The starting design was a 75-residue minibinder that lay along an exposed strand of its target, a FliM/FliN family flagellar motor switch protein from Sandarakinorhabdus.

Starting design: SPPPLPPGSPAAIRELIVGKERSERMVEMARAARPRLERLAREFGENADVRISEFADGAFIFTVEGHTIPARPEQ

Target: MTIEPGNLNGSPTDAPADVARNLGTLGGFGAISVRLAIEVGGIRLKLADVLGMAPGQVHVLDRRVDQPVDVLISERLVARGEIVSVGDKFGVRLTEVLPGSGL

Every structure and outcome described here was computed, and no affinity was measured.

The binder's first strand and its flanking loops, from Glu46 to Ala56, formed backbone hydrogen bonds with the target between Ile38 and Ala48. The binder's helix lay alongside, placing Met26 and Val27 against target Met53, and Leu37 and Ala41 against target Leu47. Its N-terminal loop reached target Val65 and Ile83. Each step applied substitutions to the best design so far, called the reference.

## Step 1

Next to the starting design, the p.Val27Ala/p.Glu54Val variant was predicted to bind better. Val54 kept the backbone bonds to target Val40 and Gly41 and extended its packing to target Gly41, Ile43 and Leu61. A nonpolar, β-branched residue plausibly suited this hydrophobic strand site better than glutamate. Ala27 touched the same residues as valine had, but neither substitution was tested alone. The variant became the reference.

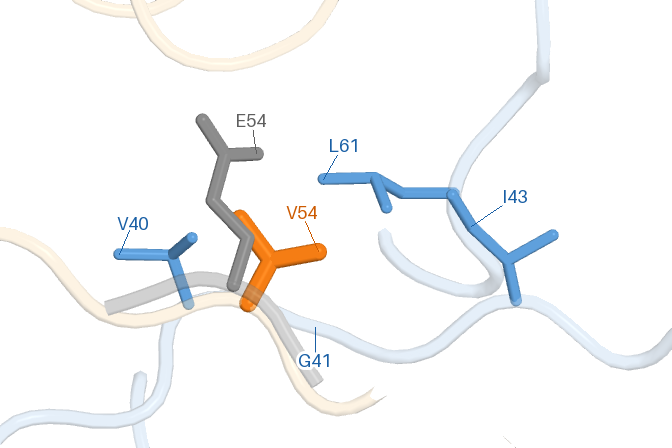
Substitution p.Glu54Val beside target Val40, Gly41, Ile43 and Leu61, with the old side chain gray, the new one orange and target residues blue. The close-ups each come from a single predicted structure, whose polar contacts are dashed; a bond that most other predictions lack is treated as absent in the text.

## Step 2

For the binder carrying p.Val18Leu/p.Arg51Tyr, predicted association was about on par with the reference. Tyr51 removed a positive charge from beside target Arg44, packed against target Gly42 and Ile43, and hydrogen-bonded to target Asp62. Position 18 had no lasting contact in either form. Packing lost by binder Ala48 and Phe55 may have offset the gains, and the reference stood.

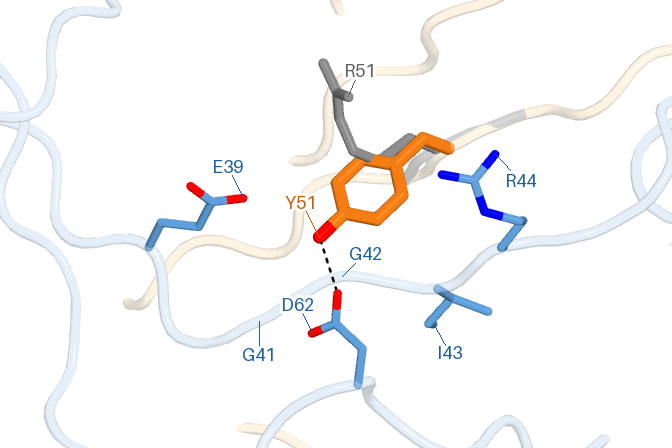
Substitution p.Arg51Tyr near target Gly42, Ile43, Arg44 and Asp62.

## Step 3

The modelled grip of the p.Glu24Asp/p.Ala30Pro/p.Ile52Val/p.Val64Phe variant loosened. The binder shifted, and positions 24 and 30 lost contact with target Pro55 and Met53, respectively. Val52 retained its backbone bond to target Ile43, while Phe64 found no steady partner. Proline lacks the amide hydrogen that a helix needs, making Pro30 a plausible but unproven cause. The set was discarded.

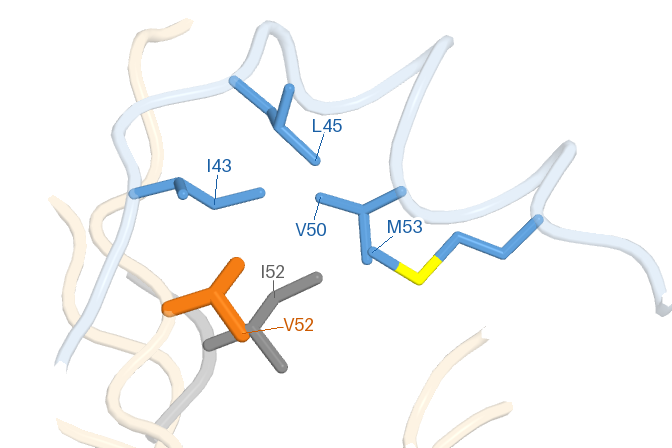
Substitution p.Ile52Val among target Ile43, Leu45, Val50 and Met53.

## Step 4

Adding p.Glu46Asn/p.Asp49Ser was predicted to weaken binding. Asn46 preserved the contacts with target Leu47 and Ala48, whereas Ser49 traded a salt bridge with target Lys46 for a hydrogen bond to target Arg44. Losing two negative charges near these basic residues probably cost more than the new bond returned. Neither substitution was kept.

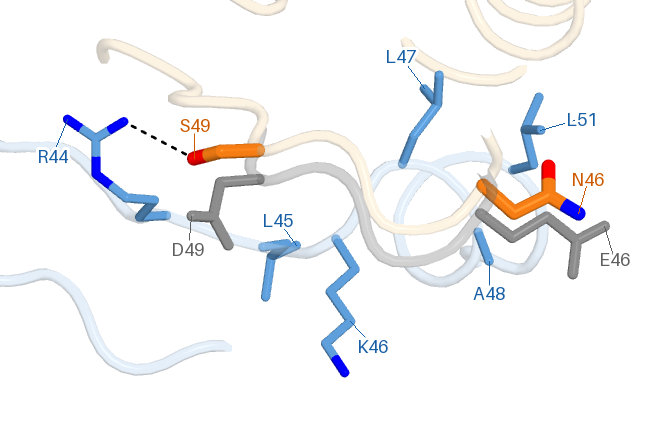
Substitutions p.Glu46Asn/p.Asp49Ser beside target Arg44, Lys46, Leu47 and Ala48.

## Step 5

Compared with the reference, the p.Ile17Leu/p.Ala27Val/p.Ile52Leu variant was computed to bind worse. Leu17 gained packing against target Val40, and Leu52 against target Ile43, but the binder moved. Position 27 lost target Ala54 and Pro55, and binder Val54 lost target Leu61. The new contacts seemed to come at the expense of the existing fit, and the variant was set aside.

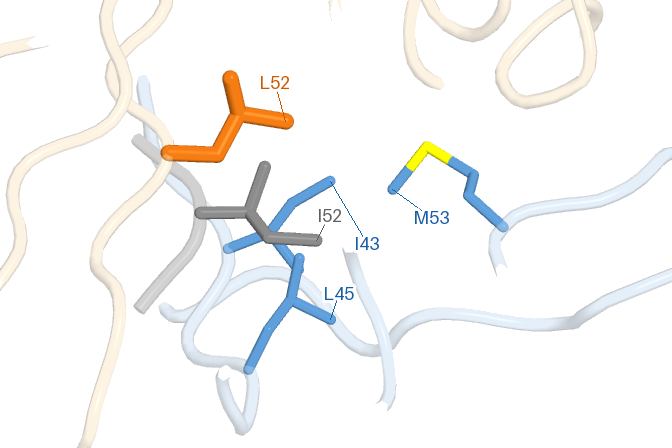
Substitution p.Ile52Leu with target Ile43, Leu45 and Met53.

## Step 6

With p.Glu46Asp/p.Arg51Glu/p.Arg72Lys, modelled association roughly matched the reference. Glu51 turned a like-charge encounter with target Arg44 into a salt bridge, and Lys72 formed another with target Glu75. Asp46 kept its backbone bonds but stopped packing against target Ala48. Exposed ion pairs compete with water, which may explain the lack of net gain. The reference was retained.

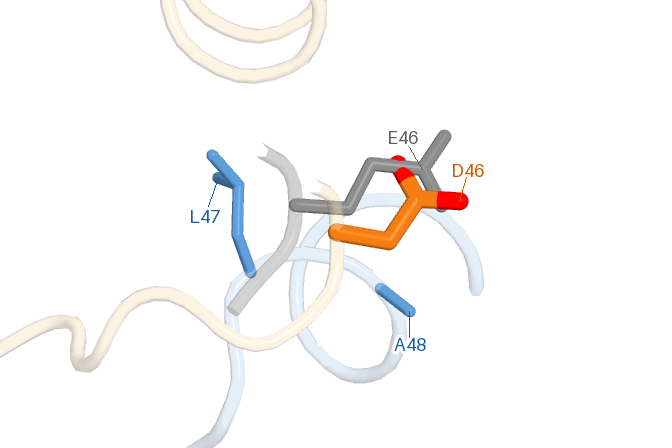
Substitution p.Glu46Asp next to target Leu47 and Ala48.

## Step 7

The predicted grip of the p.Ala27Ser/p.Leu37His/p.Ala48Ser/p.Ile52Ala variant loosened sharply. The backbone bonds at positions 48 and 52 survived, although Ser48 no longer packed against target Leu47. Ser27 even added a hydrogen bond to the backbone of target Ala54, and His37 reached target Val50, so the contacts explained little of the loss. All four substitutions reduced hydrophobic character along a nonpolar surface, a likely collective cause. None was carried forward.

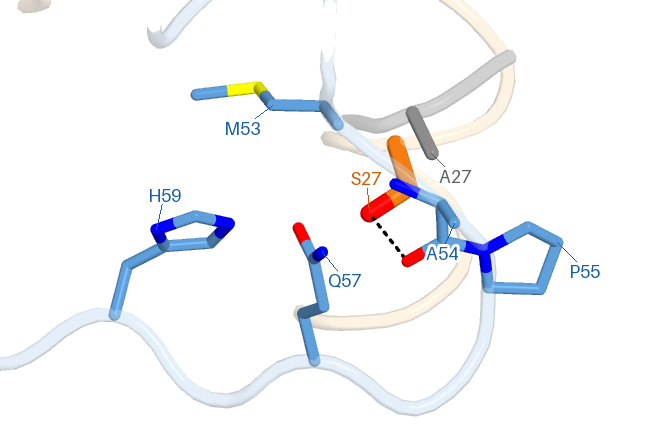
Substitution p.Ala27Ser near target Met53, Ala54 and Pro55.

## Step 8

Introducing p.Ala48Gln/p.Ser53Thr made computed binding weaker. Gln48 held the backbone bond to target Leu47 but lost alanine's packing there, and Thr53 rested against target Glu39 without serine's hydrogen bond. Either loss could have mattered, and the pair was dropped.

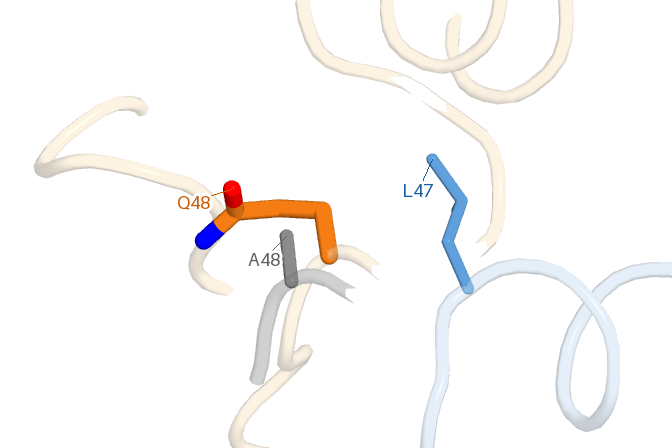
Substitution p.Ala48Gln beside target Leu47.

## Step 9

The p.Ile13Arg/p.Ala27Val/p.Val54Ile/p.Thr63Asp variant was predicted to bind about as well as the reference. Ile54 maintained the strand pairing and still touched target Ile43 and Leu61, suggesting that either β-branched hydrophobic residue could serve. Arg13 gave up contact with target Ile83, Val27 matched alanine's contacts, and position 63 stayed off the interface. The reference did not change.

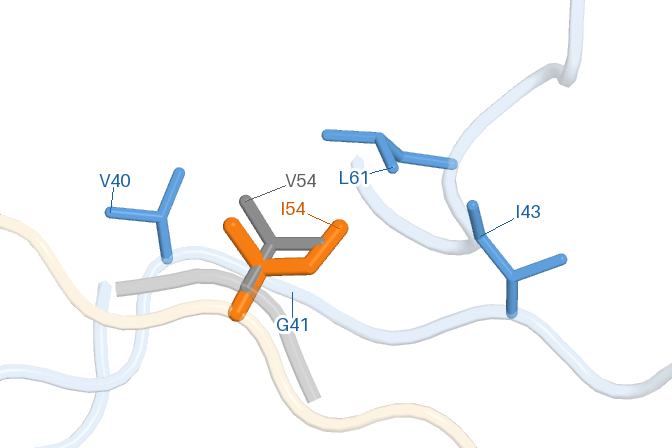
Substitution p.Val54Ile among target Val40, Gly41, Ile43 and Leu61.

## Step 10

For the binder carrying p.Pro2Asn/p.Ser23Gln/p.Glu24Arg/p.Ala56Leu, computed association was comparable to the reference. Leu56 reached beyond target Ile38 to target Val40 and Phe90, indicating room for a larger nonpolar group. However, Gln23 lost the hydrogen bond to target Gln57, Arg24 left target Pro55, and Asn2 lost a glancing contact with target Arg93. Gains and losses may have cancelled, and the set was not adopted.

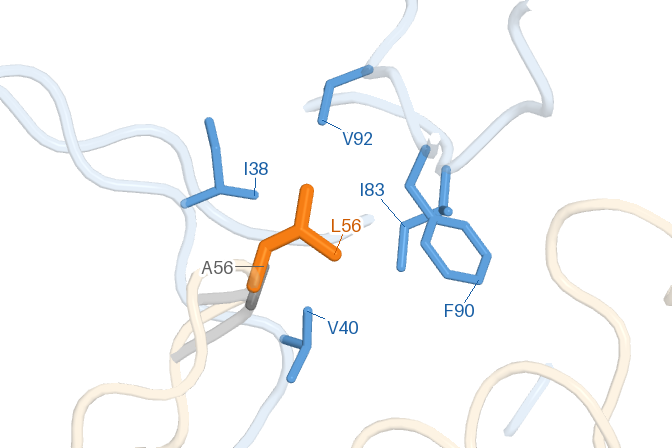
Substitution p.Ala56Leu with target Ile38, Val40, Ile83 and Phe90.

## Step 11

The modelled hold of the p.Glu38Arg/p.Ala56Asp/p.Val64Ile variant became far looser. Positions 38 and 64 only grazed the target, as before. Asp56 kept the backbone bond and packing with target Ile38, but brought a carboxylate into hydrophobic surroundings, probably at a high cost in lost hydration. Binder Arg34, Glu46 and Ala48 also lost packing. The variant was rejected.

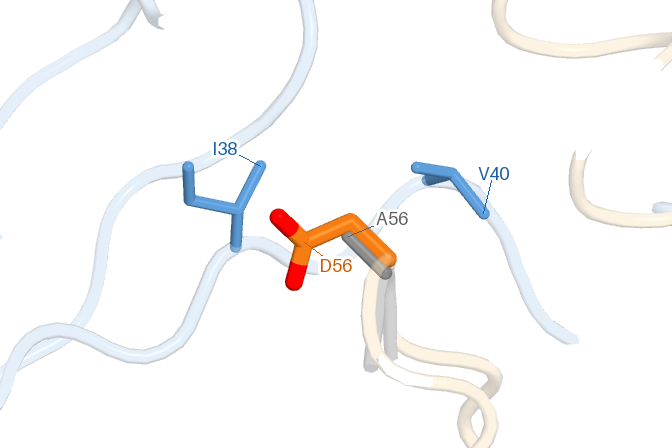
Substitution p.Ala56Asp beside target Ile38 and Val40.

## Step 12

Adding p.Ser1Glu/p.Arg34Tyr/p.Ile52Asp/p.Val54His was predicted to make binding much weaker. The variant could not be placed reliably on the target, so its contacts were unknown. In the reference, Arg34 had bonded to the backbone of target Leu51, while Ile52 and Val54 had paired with the target strand. Polar replacements in that hydrophobic stretch may have disrupted the pairing, although no substitution was isolated. The reference stood.

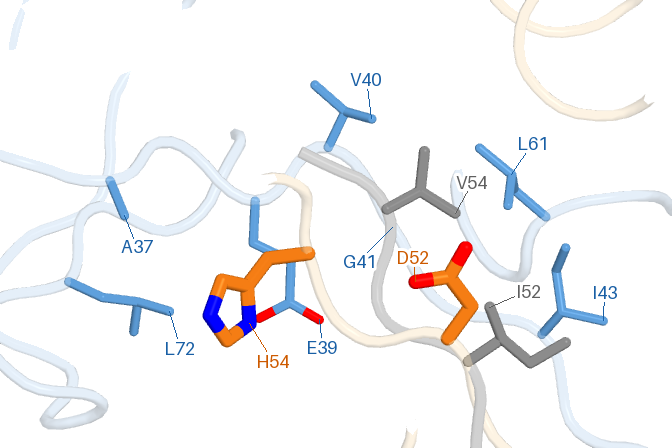
Substitutions p.Ile52Asp/p.Val54His near target Val40, Gly41, Ile43 and Leu61, with the variant laid onto the earlier design's pose.

## Step 13

Next to the reference, the p.Ala11Glu/p.Glu15Arg variant was computed to bind about equally well. Neither loop position engaged the target consistently before or after, which probably explained the tolerance of altered charge. Neither substitution was retained.

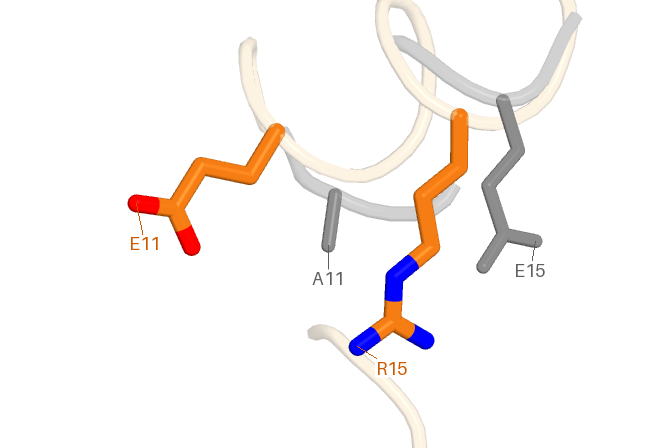
Substitutions p.Ala11Glu/p.Glu15Arg, with the old binder laid onto the new pose and no target residue close enough to draw.

## Step 14

With p.Pro3Trp/p.Leu5Val, predicted association remained about level with the reference. The binder shifted, its Pro10 meeting target Val65 and its Phe55 leaving target Leu72, but neither substituted position had a lasting contact in either design. Even tryptophan apparently offered little without a surface to rest on. The reference was kept.

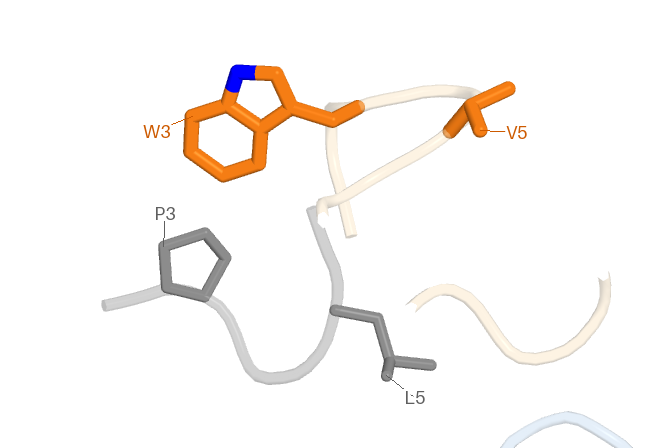
Substitutions p.Pro3Trp/p.Leu5Val, with the old binder superposed on the new pose and no target residue within drawing range.

## Step 15

The computed grip of the p.Pro6Leu/p.Ala27Val/p.Ala56Asp variant loosened greatly. The binder moved, although position 6 remained free, Val27 kept alanine's partners, and Asp56 still lay against target Ile38. Val27 had been tolerated in step 9, whereas Asp56 had also accompanied the large loss in step 11. A charge in a hydrophobic site was thus the likeliest cause, and the variant was discarded.

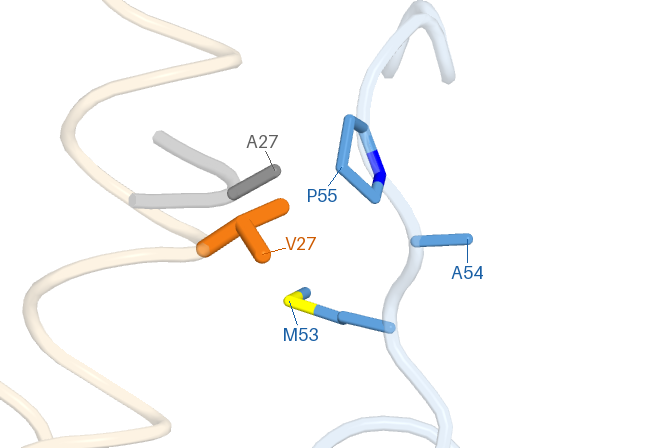
Substitution p.Ala27Val beside target Met53, Ala54 and Pro55.

## Step 16

Adding p.Glu15Arg/p.Gly19Ser/p.Arg51Tyr was predicted to tighten binding. Tyr51 again removed the like charge near target Arg44, packed against target Gly42 and Ile43, and bonded to target Asp62, this time also hydrogen-bonding to the backbone of target Gly42. Positions 15 and 19 remained without steady contacts. Because Tyr51 had brought no net gain in step 2, nor Arg15 in step 13, the benefit seemed to depend on the combination or on Ser19, which may have restrained the loop. This variant became the reference.

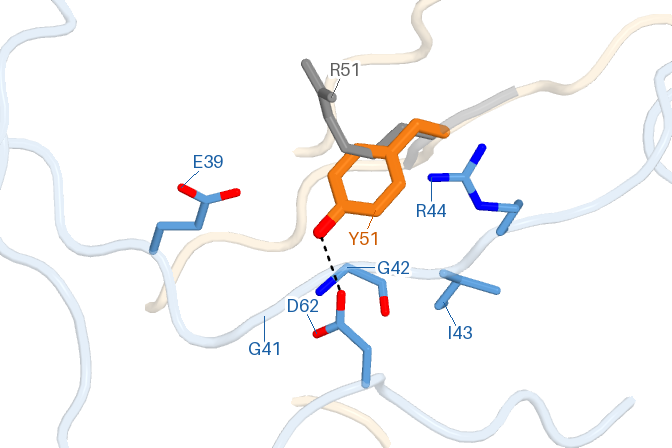
Substitution p.Arg51Tyr among target Gly42, Ile43, Arg44 and Asp62.

## Step 17

Against the new reference, the p.Pro2Asn/p.Ile13Glu/p.Ile17Val/p.Val18Leu variant was predicted to bind better. Position 2 stayed free, Glu13 released target Ile83 and Phe90, and Val17 left target Val40 to brush target residues 58 to 61. Where Val18 had only packed against target Leu61, Leu18 also packed against target His59 and paired with its backbone. In the shifted pose, binder Leu16 made backbone bonds with target Leu61 and Arg63, and binder Arg14 with target Val65.

This strand-like pairing apparently outweighed the helix's lost contacts with target Pro55 and Gln57. Leu18 had made no such contacts in step 2, so its role probably depended on its neighbours. All four substitutions were kept.

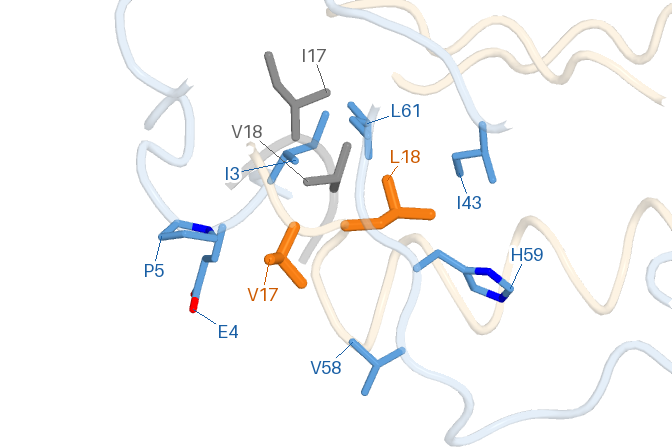
Substitutions p.Ile17Val/p.Val18Leu near target Val58, His59 and Leu61, with the old binder laid onto the new pose.

## What the predictions favored

The step 17 variant was the best overall, with a confidently modelled interface and far better predicted binding than the starting design. It combined the substitutions of steps 1, 16 and 17.

Final design: SNPPLPPGSPAAERRLVLSKERSERMAEMARAARPRLERLAREFGENADVYISVFADGAFIFTVEGHTIPARPEQ

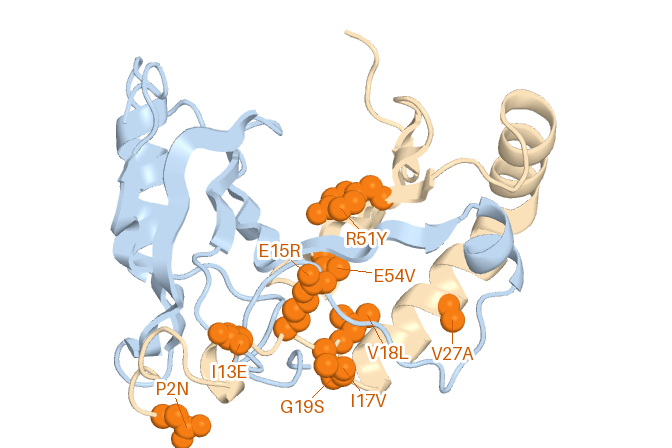
The final complex, with the target pale blue, the binder pale orange and side chains that differ from the start shown as orange spheres.

The predictions favored backbone pairing along two stretches of the target: binder residues 46 to 56 against target Ile38 to Ala48, and binder Arg14, Leu16 and Leu18 against target His59 to Val65. The helix supplied nonpolar cover through Met26, Ala27, Leu37 and Ala41, with Arg34 bonding to the backbone of target Leu51.

Backbone bonds often survived in poorer variants, so side chains evidently mattered too, although grouped substitutions left each preference an inference. The favored binder had valine or isoleucine at 54, isoleucine at 52, alanine at 48, and a nonpolar residue such as alanine or leucine at 56. Its polar groups had specific partners: Asp49 with target Lys46, Tyr51 with target Asp62, and Ser53 with target Glu39. Extra salt bridges brought no evident gain. The changes to avoid were proline within the helix, loss of the acidic residues near target Lys46 and, above all, aspartate at 56 or polar and undersized replacements along the hydrophobic face around 52 and 54.